Biochemist: The target is a YdhG-like domain-containing protein from Actinomycetota: MGVVDDALAELPEADRECLQHVIEIARQLVPEATEGMSYGMPALKLDGKPLLGVVAAAKHLSVFPFSPEVVEAVAGRLAGFSLSKGTIRFTAEHPIPDDVVEDVVRLRQAEIRK

The starting nanobody, numbered sequentially along its chain, is: QVQLVETGGGLVQPGGSLRLSCTASGFTFIGYRMHWVRQAPGKGLEWLSSISYLGTTISYADSVKGRFTISRDNAKNTLYLQMNSLQPDDTAVYFCARELLSLSGSRTDYWGQGTQVTVSS

Predicted structure:
């Protein structure tokens, strides 16, 4: 198991299942992605660059596409979510819509493969 | 070369069913949202349905909701439209189209040649 799977295994069930779902979407879209640490967080990596990082904090979950431009591109579809530069915050009770997760991954993949 | 080829059209009686297929080649199919669009005789294009990369998010126009089902098989590079309870107003040429996403937005960039569906008694 990789560093992403290890980090998720330690979480409460609802948080774990929620982040596992996000990671599974990313793995299906980019099956060649690998696991590693990037900027101190567990992440999927593509061609040696960080594709998507995941964080579980005390009061929320986050995904990190390592690109403020990607977050900005999907921000109009994330009303009701807390956003910051390069970060989308959510909870297991209010998850990121699947189609937005898909777009985040595809946009970041396209940035990496420029 | 990018190609989208629709098949499965034909003549059907009112209340009947058809399943359309759109076979994609020349590009990485899973990397694109896909759409079905139709054009009735003498009319403009009418968007019918869309499906996300993995099939997790699906949308329908009100005119077909509950009667049509979009699906995709990414292993076969094929998009489908199951059409039930067909009526004469569904008579049209049916097109599949792909949607390209970029940081500046999305656009439909390639279309198939279409397949004719005719609903008449």
């Amino acid at each position: 198991m990789g560093v992403v799977d290890d980090a998720l295994a330690e979480l409460p069930e609802a948080d774990r299942e929620c982040l596992q779902h996000v990671i599974e979407i990313a793995r299906q879209l980019v099956p060649e992605a690998t696991e590693g640490m990037s900027y101190g967080m567990p992440a999927l990596k593509l061609d040696g660059k960080p594709l998507l990082g995941v964080v579980a904090a005390a009061k929320h979950l986050s995904v990190f596409p390592f690109s403020p431009e990607v977050v900005e591109a999907v921000a109009g579809r994330l009303a009701g979510f807390s956003l910051s530069k390069g970060t989308i915050r959510f909870t297991a009770e209010h998850p990121i819509p699947d189609d937005v997760v898909e777009d985040v991954v595809r946009l970041r993949q396209a940035e990496i493969r420029k | 070369q990018v190609q989208l080829v629709e098949t499965g059209g034909g003549l059907v009686q009112p209340g009947g069913s058809l399943r359309l297929s759109c076979t994609a080649s020349g590009f990485t199919f899973i990397g694109y949202r896909m759409h079905w669009v139709r054009q009735a005789p003498g009319k403009g294009l009418e968007w019918l349905s869309s499906i996300s990369y993995l099939g997790t998010t699906i949308s329908y126009a009100d005119s077909v909701k509950g009667r049509f089902t979009i699906s995709r098989d990414n292993a076969k590079n094929t998009l489908y439209l199951q059409m039930n309870s067909l009526q004469p107003d569904d008579t049209a040429v049916y097109f599949c189209a792909r949607e390209l996403l970029s940081l500046s937005g999305s656009r439909t960039d390639y279309w198939g040649q279409g397949t004719q569906v005719t609903v008449s008694s």

Structural biologist: All structures and binding outcomes here are computed, not measured.

Biochemist: The binder's L100, in CDR3, has no stable contact with the target. What is the effect of L100R on binding?

Structural biologist: Neutral, by prediction. Arginine finds no lasting partner either, which probably explains the indifference. The starting design remains the baseline.

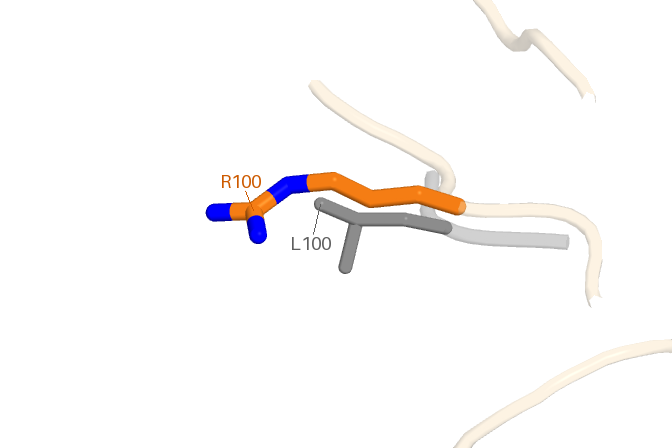
L100R, with the old side chain gray and the new one orange; target residues, otherwise blue, are too distant to appear. Each close-up shows one of several predicted models, with close polar atoms joined by dashes; the discussion ignores those that don't recur across predictions.

Biochemist: In CDR1, the binder's R33 forms a salt bridge with target D103 but lies near the positive target R77. How does R33E change affinity?

Structural biologist: It probably lowers it a great deal, and no reliable bound structure emerges. Glutamate might suit R77, but it likely turns the attraction to D103 into repulsion.

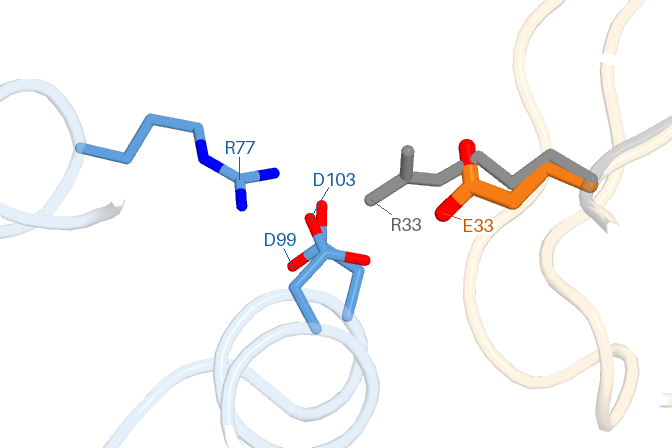
R33E overlaid on the baseline's pose, with target R77, D99 and D103.

Biochemist: The binder's Y53, in CDR2, rests against target L29, E102, D103 and R106, hydrogen bonding to D103 and, through its backbone, to E102. Would Y53W be a step backward?

Structural biologist: Yes, predicted binding worsens sharply. The nanobody can no longer be placed with confidence, perhaps because tryptophan's double ring is too large for the space among these helical residues.

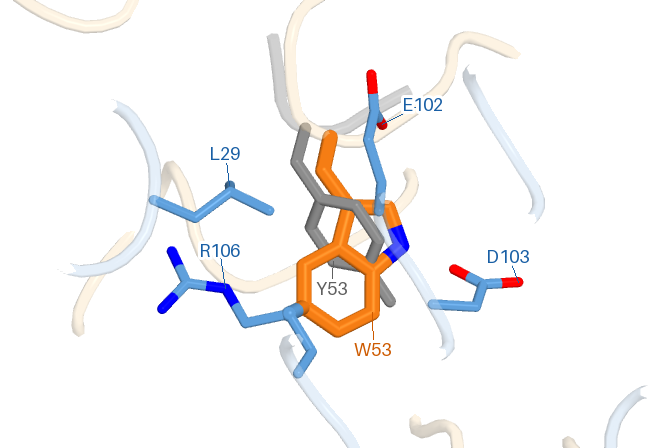
Y53W among target L29, E102, D103 and R106.

Biochemist: The binder's G31, in CDR1, only grazes target R106. Does G31Q give the target a stronger partner than the baseline?

Structural biologist: Yes, a stronger one in the predictions. Q31 lies against R106 and makes a backbone hydrogen bond to it, so the gain plausibly comes from engaging an arginine that glycine hardly reaches. This design becomes the baseline.

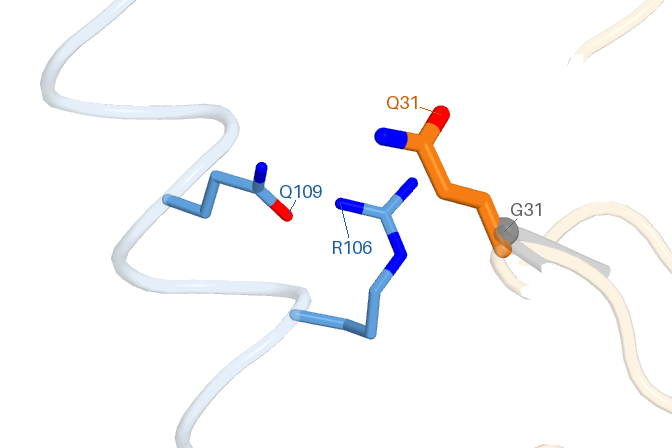
G31Q beside target R106 and Q109.

Biochemist: In CDR2, the binder's L54 nestles against target I25, Q28, L29 and E102. Is L54G expected to enhance or reduce affinity?

Structural biologist: It is expected to reduce it greatly. Glycine keeps no steady contact, and the neighboring Y53 loses its backbone hydrogen bond to target E102. Removing the side chain likely uncovers a hydrophobic patch and loosens the loop.

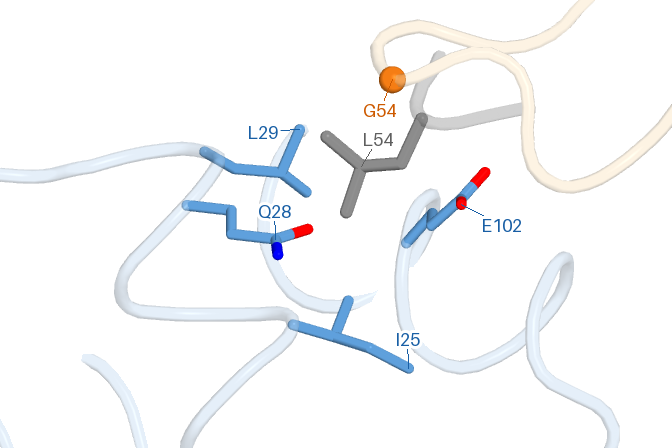
L54G with target I25, Q28, L29 and E102.

Biochemist: Back to the binder's R33, paired with target D103 and close to target R77. What is the effect of R33D on binding?

Structural biologist: Strongly negative, as modelled, with no dependable placement on the target. Both acids fare badly despite their different lengths, which suggests that the charge pairing with D103 is what matters.

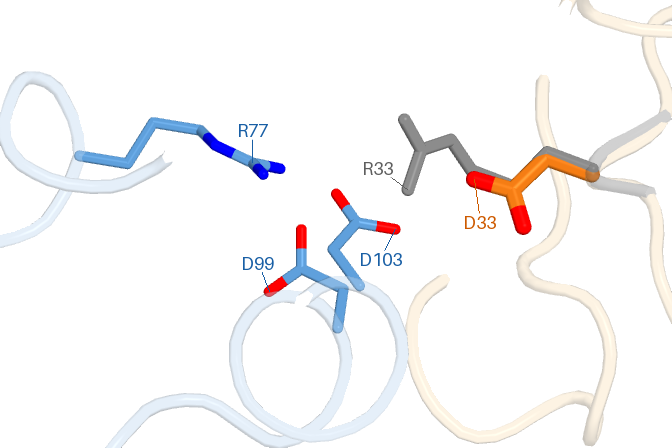
R33D overlaid on the baseline's pose, with target R77, D99 and D103.

Biochemist: The binder's Y53 sits among target L29, E102, D103 and R106, offering its hydroxyl to D103. How does Y53F change affinity?

Structural biologist: It probably raises it substantially. Phenylalanine keeps the packing and the backbone bond to E102, giving up only the hydrogen bond to D103. The contacts alone don't explain the gain, but stripping water from the hydroxyl may cost more than that bond repays. Y53F joins G31Q in the baseline.

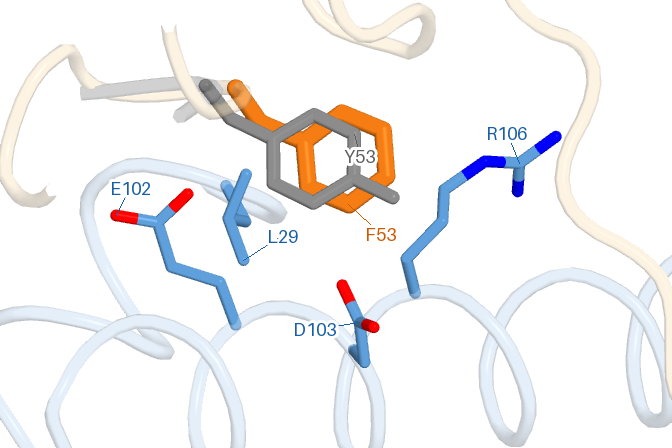
Y53F among target L29, E102, D103 and R106.

Biochemist: The binder's G55, in CDR2, just brushes target E102. Would G55N be a step backward?

Structural biologist: Yes, computed binding worsens. Asparagine makes no stable contact, and its neighbors suffer: binder L54 loses a backbone hydrogen bond to target E102, and binder T56 stops packing against target D98 and E102. Glycine may permit a turn that positions both.

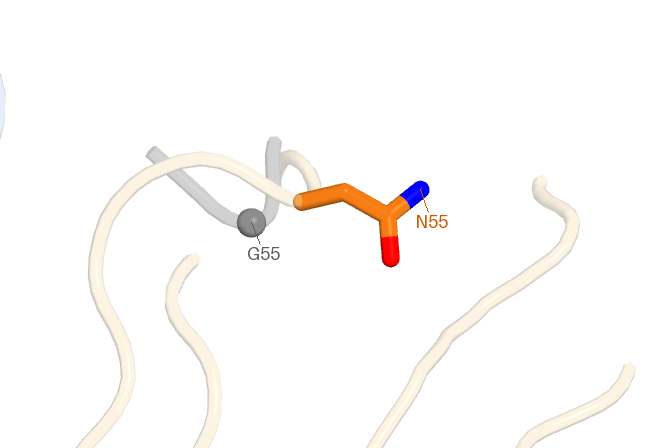
G55N, with no target residue near enough to be drawn.

Biochemist: In CDR3, the binder's S102 makes only glancing contact with target L107. Does S102V give the target a stronger partner?

Structural biologist: No, a roughly equivalent one by prediction, so serine stays. Valine also only skims L107, and extra hydrophobic surface presumably earns little unless it is buried.

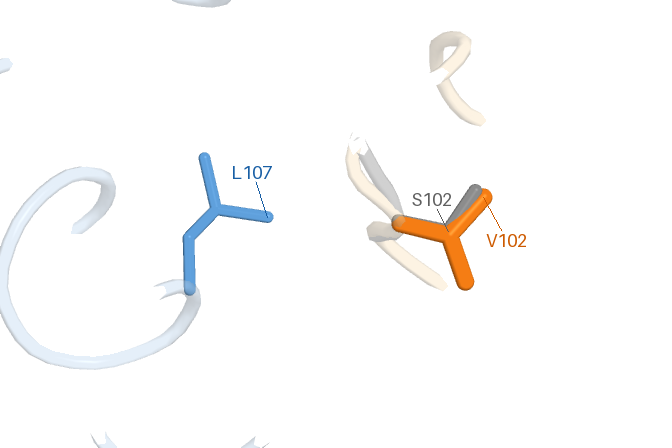
S102V near target L107.

Biochemist: The binder's L54 touches target I25, Q28, L29 and E102, with a backbone hydrogen bond to E102. Is L54V expected to enhance or reduce affinity?

Structural biologist: It is expected to enhance it. Valine lets go of I25 but keeps the rest, while binder T56 takes over the contact with I25 and gains a backbone hydrogen bond to E102. The shorter side chain seems to let the loop settle closer while still covering L29. The baseline is now G31Q+Y53F+L54V.

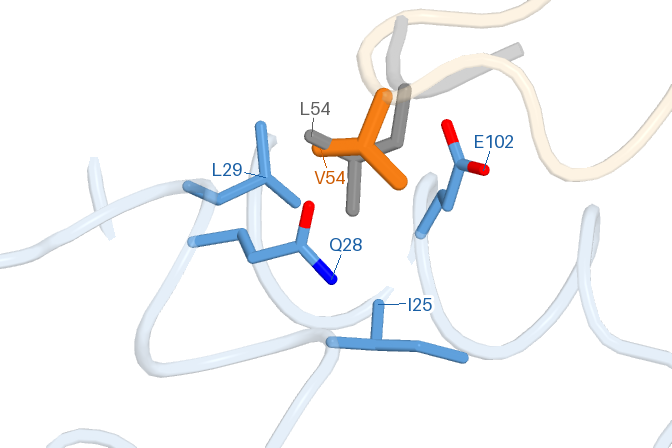
L54V with target I25, Q28, L29 and E102.

Biochemist: The binder's F53 fits against target L29, E102, D103 and R106. In this baseline, what is the effect of the reversion F53Y?

Structural biologist: Negative, and predicted to be markedly so. The hydrogen bond to target D103 returns, while binder L101 loses contact with target R106. Phenylalanine is thus favored with either leucine or valine beside it, supporting the idea that a hydroxyl is costly here.

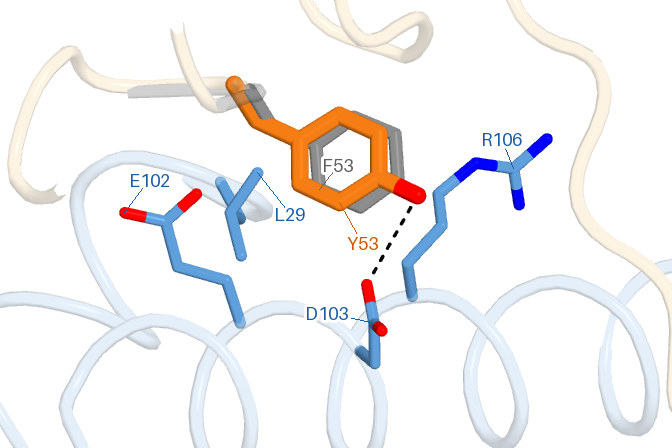
F53Y among target L29, E102, D103 and R106.

Biochemist: The binder's V54 contacts target Q28, L29 and E102, and its backbone bonds to E102. How does V54F change affinity?

Structural biologist: It probably lowers it severely, and the bound arrangement becomes uncertain. A rigid aromatic ring likely needs more room than this site offers, so being hydrophobic appears not to be enough.

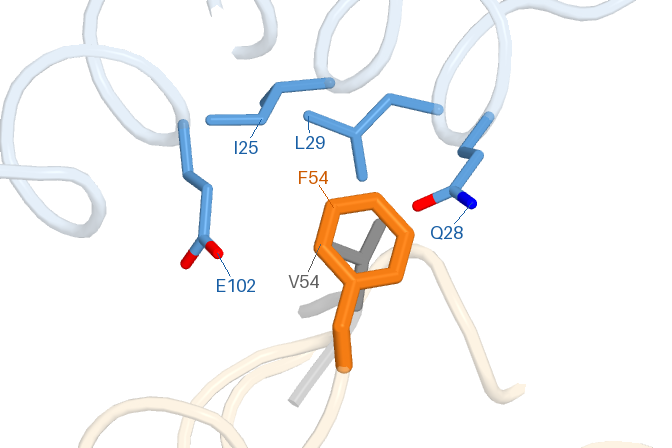
V54F with target I25, Q28, L29 and E102.

Biochemist: In the current baseline, the binder's Q31 lies along target R106 and hydrogen bonds to it through both backbone and side chain. Would Q31M be a step backward?

Structural biologist: Yes, a large one in predicted binding. Methionine still touches R106, but both hydrogen bonds disappear. Binder I30 also leaves target L29, and binder T57 loses its hydrogen bond to the backbone of target D99. Since methionine is similar in size, glutamine's polar amide is probably what is missed.

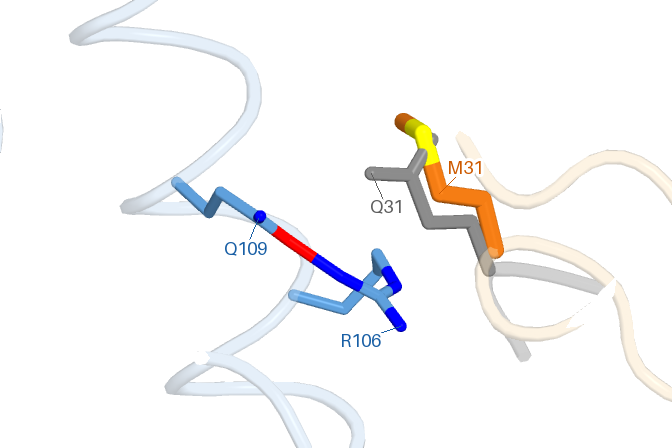
Q31M beside target R106 and Q109.

Biochemist: Staying with the binder's Q31 and its hydrogen bonds to target R106, does Q31D make a stronger partner than the baseline?

Structural biologist: No, it is modelled as a weaker one. Aspartate keeps the packing and backbone bond and even forms a salt bridge with R106, but binder T57 again loses its bond to target D99. The shorter side chain may shift the binder, or its charge may be costly to take out of water. Glutamine stays.

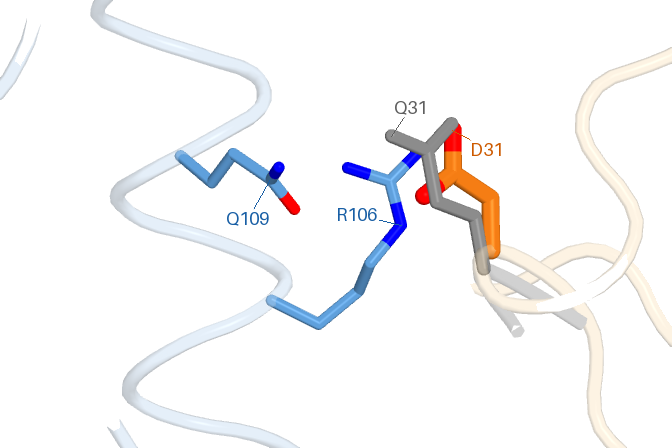
Q31D beside target R106 and Q109.

Biochemist: In CDR2, the binder's T56 meets target I25, D98 and E102, with backbone and side-chain hydrogen bonds to E102. Is T56N expected to enhance or reduce affinity?

Structural biologist: It is expected to do neither. Asparagine touches only D98, to which it now hydrogen bonds, and binder T57 loses its bond to the backbone of target D99. The new bond may compensate in part, though the contacts don't fully explain the tie. The substitution is not kept.

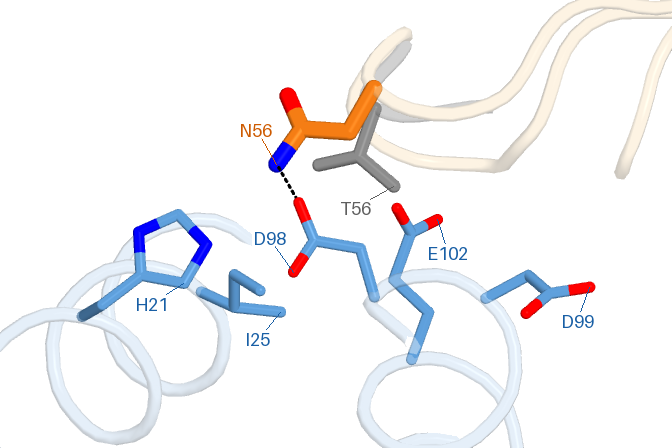
T56N with target H21, I25, D98, D99 and E102.

Biochemist: The binder's V54 sits against target Q28, L29 and E102. What is the effect of V54K on binding?

Structural biologist: Heavily negative, according to the prediction, which yields no trustworthy complex. Although the acidic E102 is nearby, a long, charged lysine is probably a poor match for a snug site beside L29.

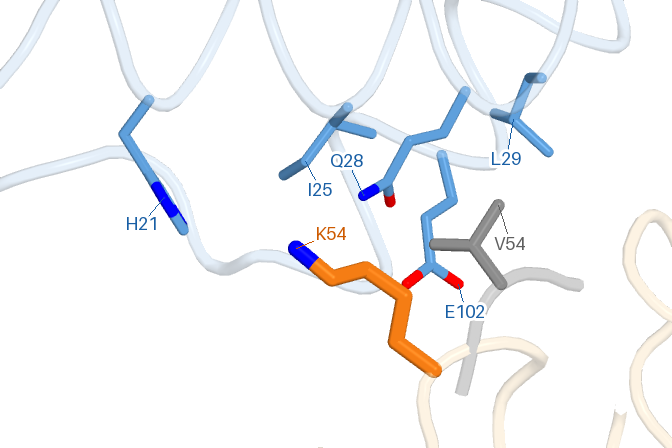
V54K with target H21, I25, Q28, L29 and E102.

Biochemist: Which design comes out best overall?

Structural biologist: G31Q+Y53F+L54V, which has a confidently modelled interface and is predicted to bind far better than the starting nanobody. Its sequence is: QVQLVETGGGLVQPGGSLRLSCTASGFTFIQYRMHWVRQAPGKGLEWLSSISFVGTTISYADSVKGRFTISRDNAKNTLYLQMNSLQPDDTAVYFCARELLSLSGSRTDYWGQGTQVTVSS

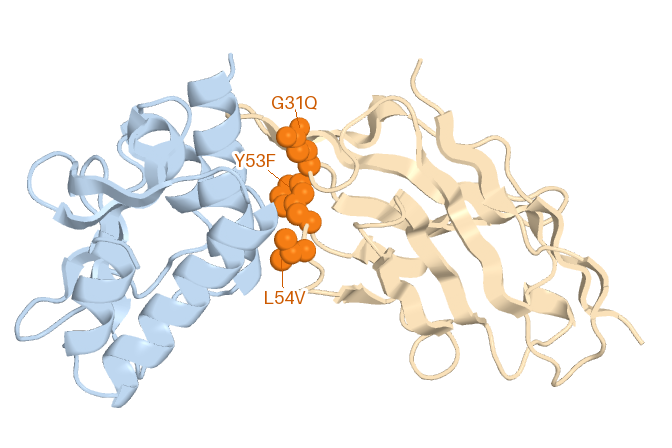
The whole final complex, with the target pale blue, the binder pale orange and the side chains of G31Q+Y53F+L54V as orange spheres.

Biochemist: What does this target want from a binder?

Structural biologist: The predictions favor a CDR2 fitted closely against the helical surface around target L29 and E102. That means phenylalanine at binder position 53, a compact hydrophobic residue at 54, with valine ahead of leucine, and glycine at 55. Binder S52 and T56 join the loop's backbone in hydrogen bonding to target E102, although asparagine is tolerated at 56.

In CDR1, they favor glutamine at 31 to engage target R106, and arginine at 33 to pair with target D103. In CDR3, binder L101 and L103 cover a patch around target L107, but no substitution tests their importance. Arginine at binder position 100 and valine at 102 make little difference.

They argue against an acid at binder position 33, a hydroxyl or larger ring at 53, glycine, phenylalanine or lysine at 54, asparagine at 55, and methionine or aspartate in place of Q31. An added hydrogen bond or salt bridge does not guarantee better predicted binding here, especially when other binder residues lose their contacts along the way.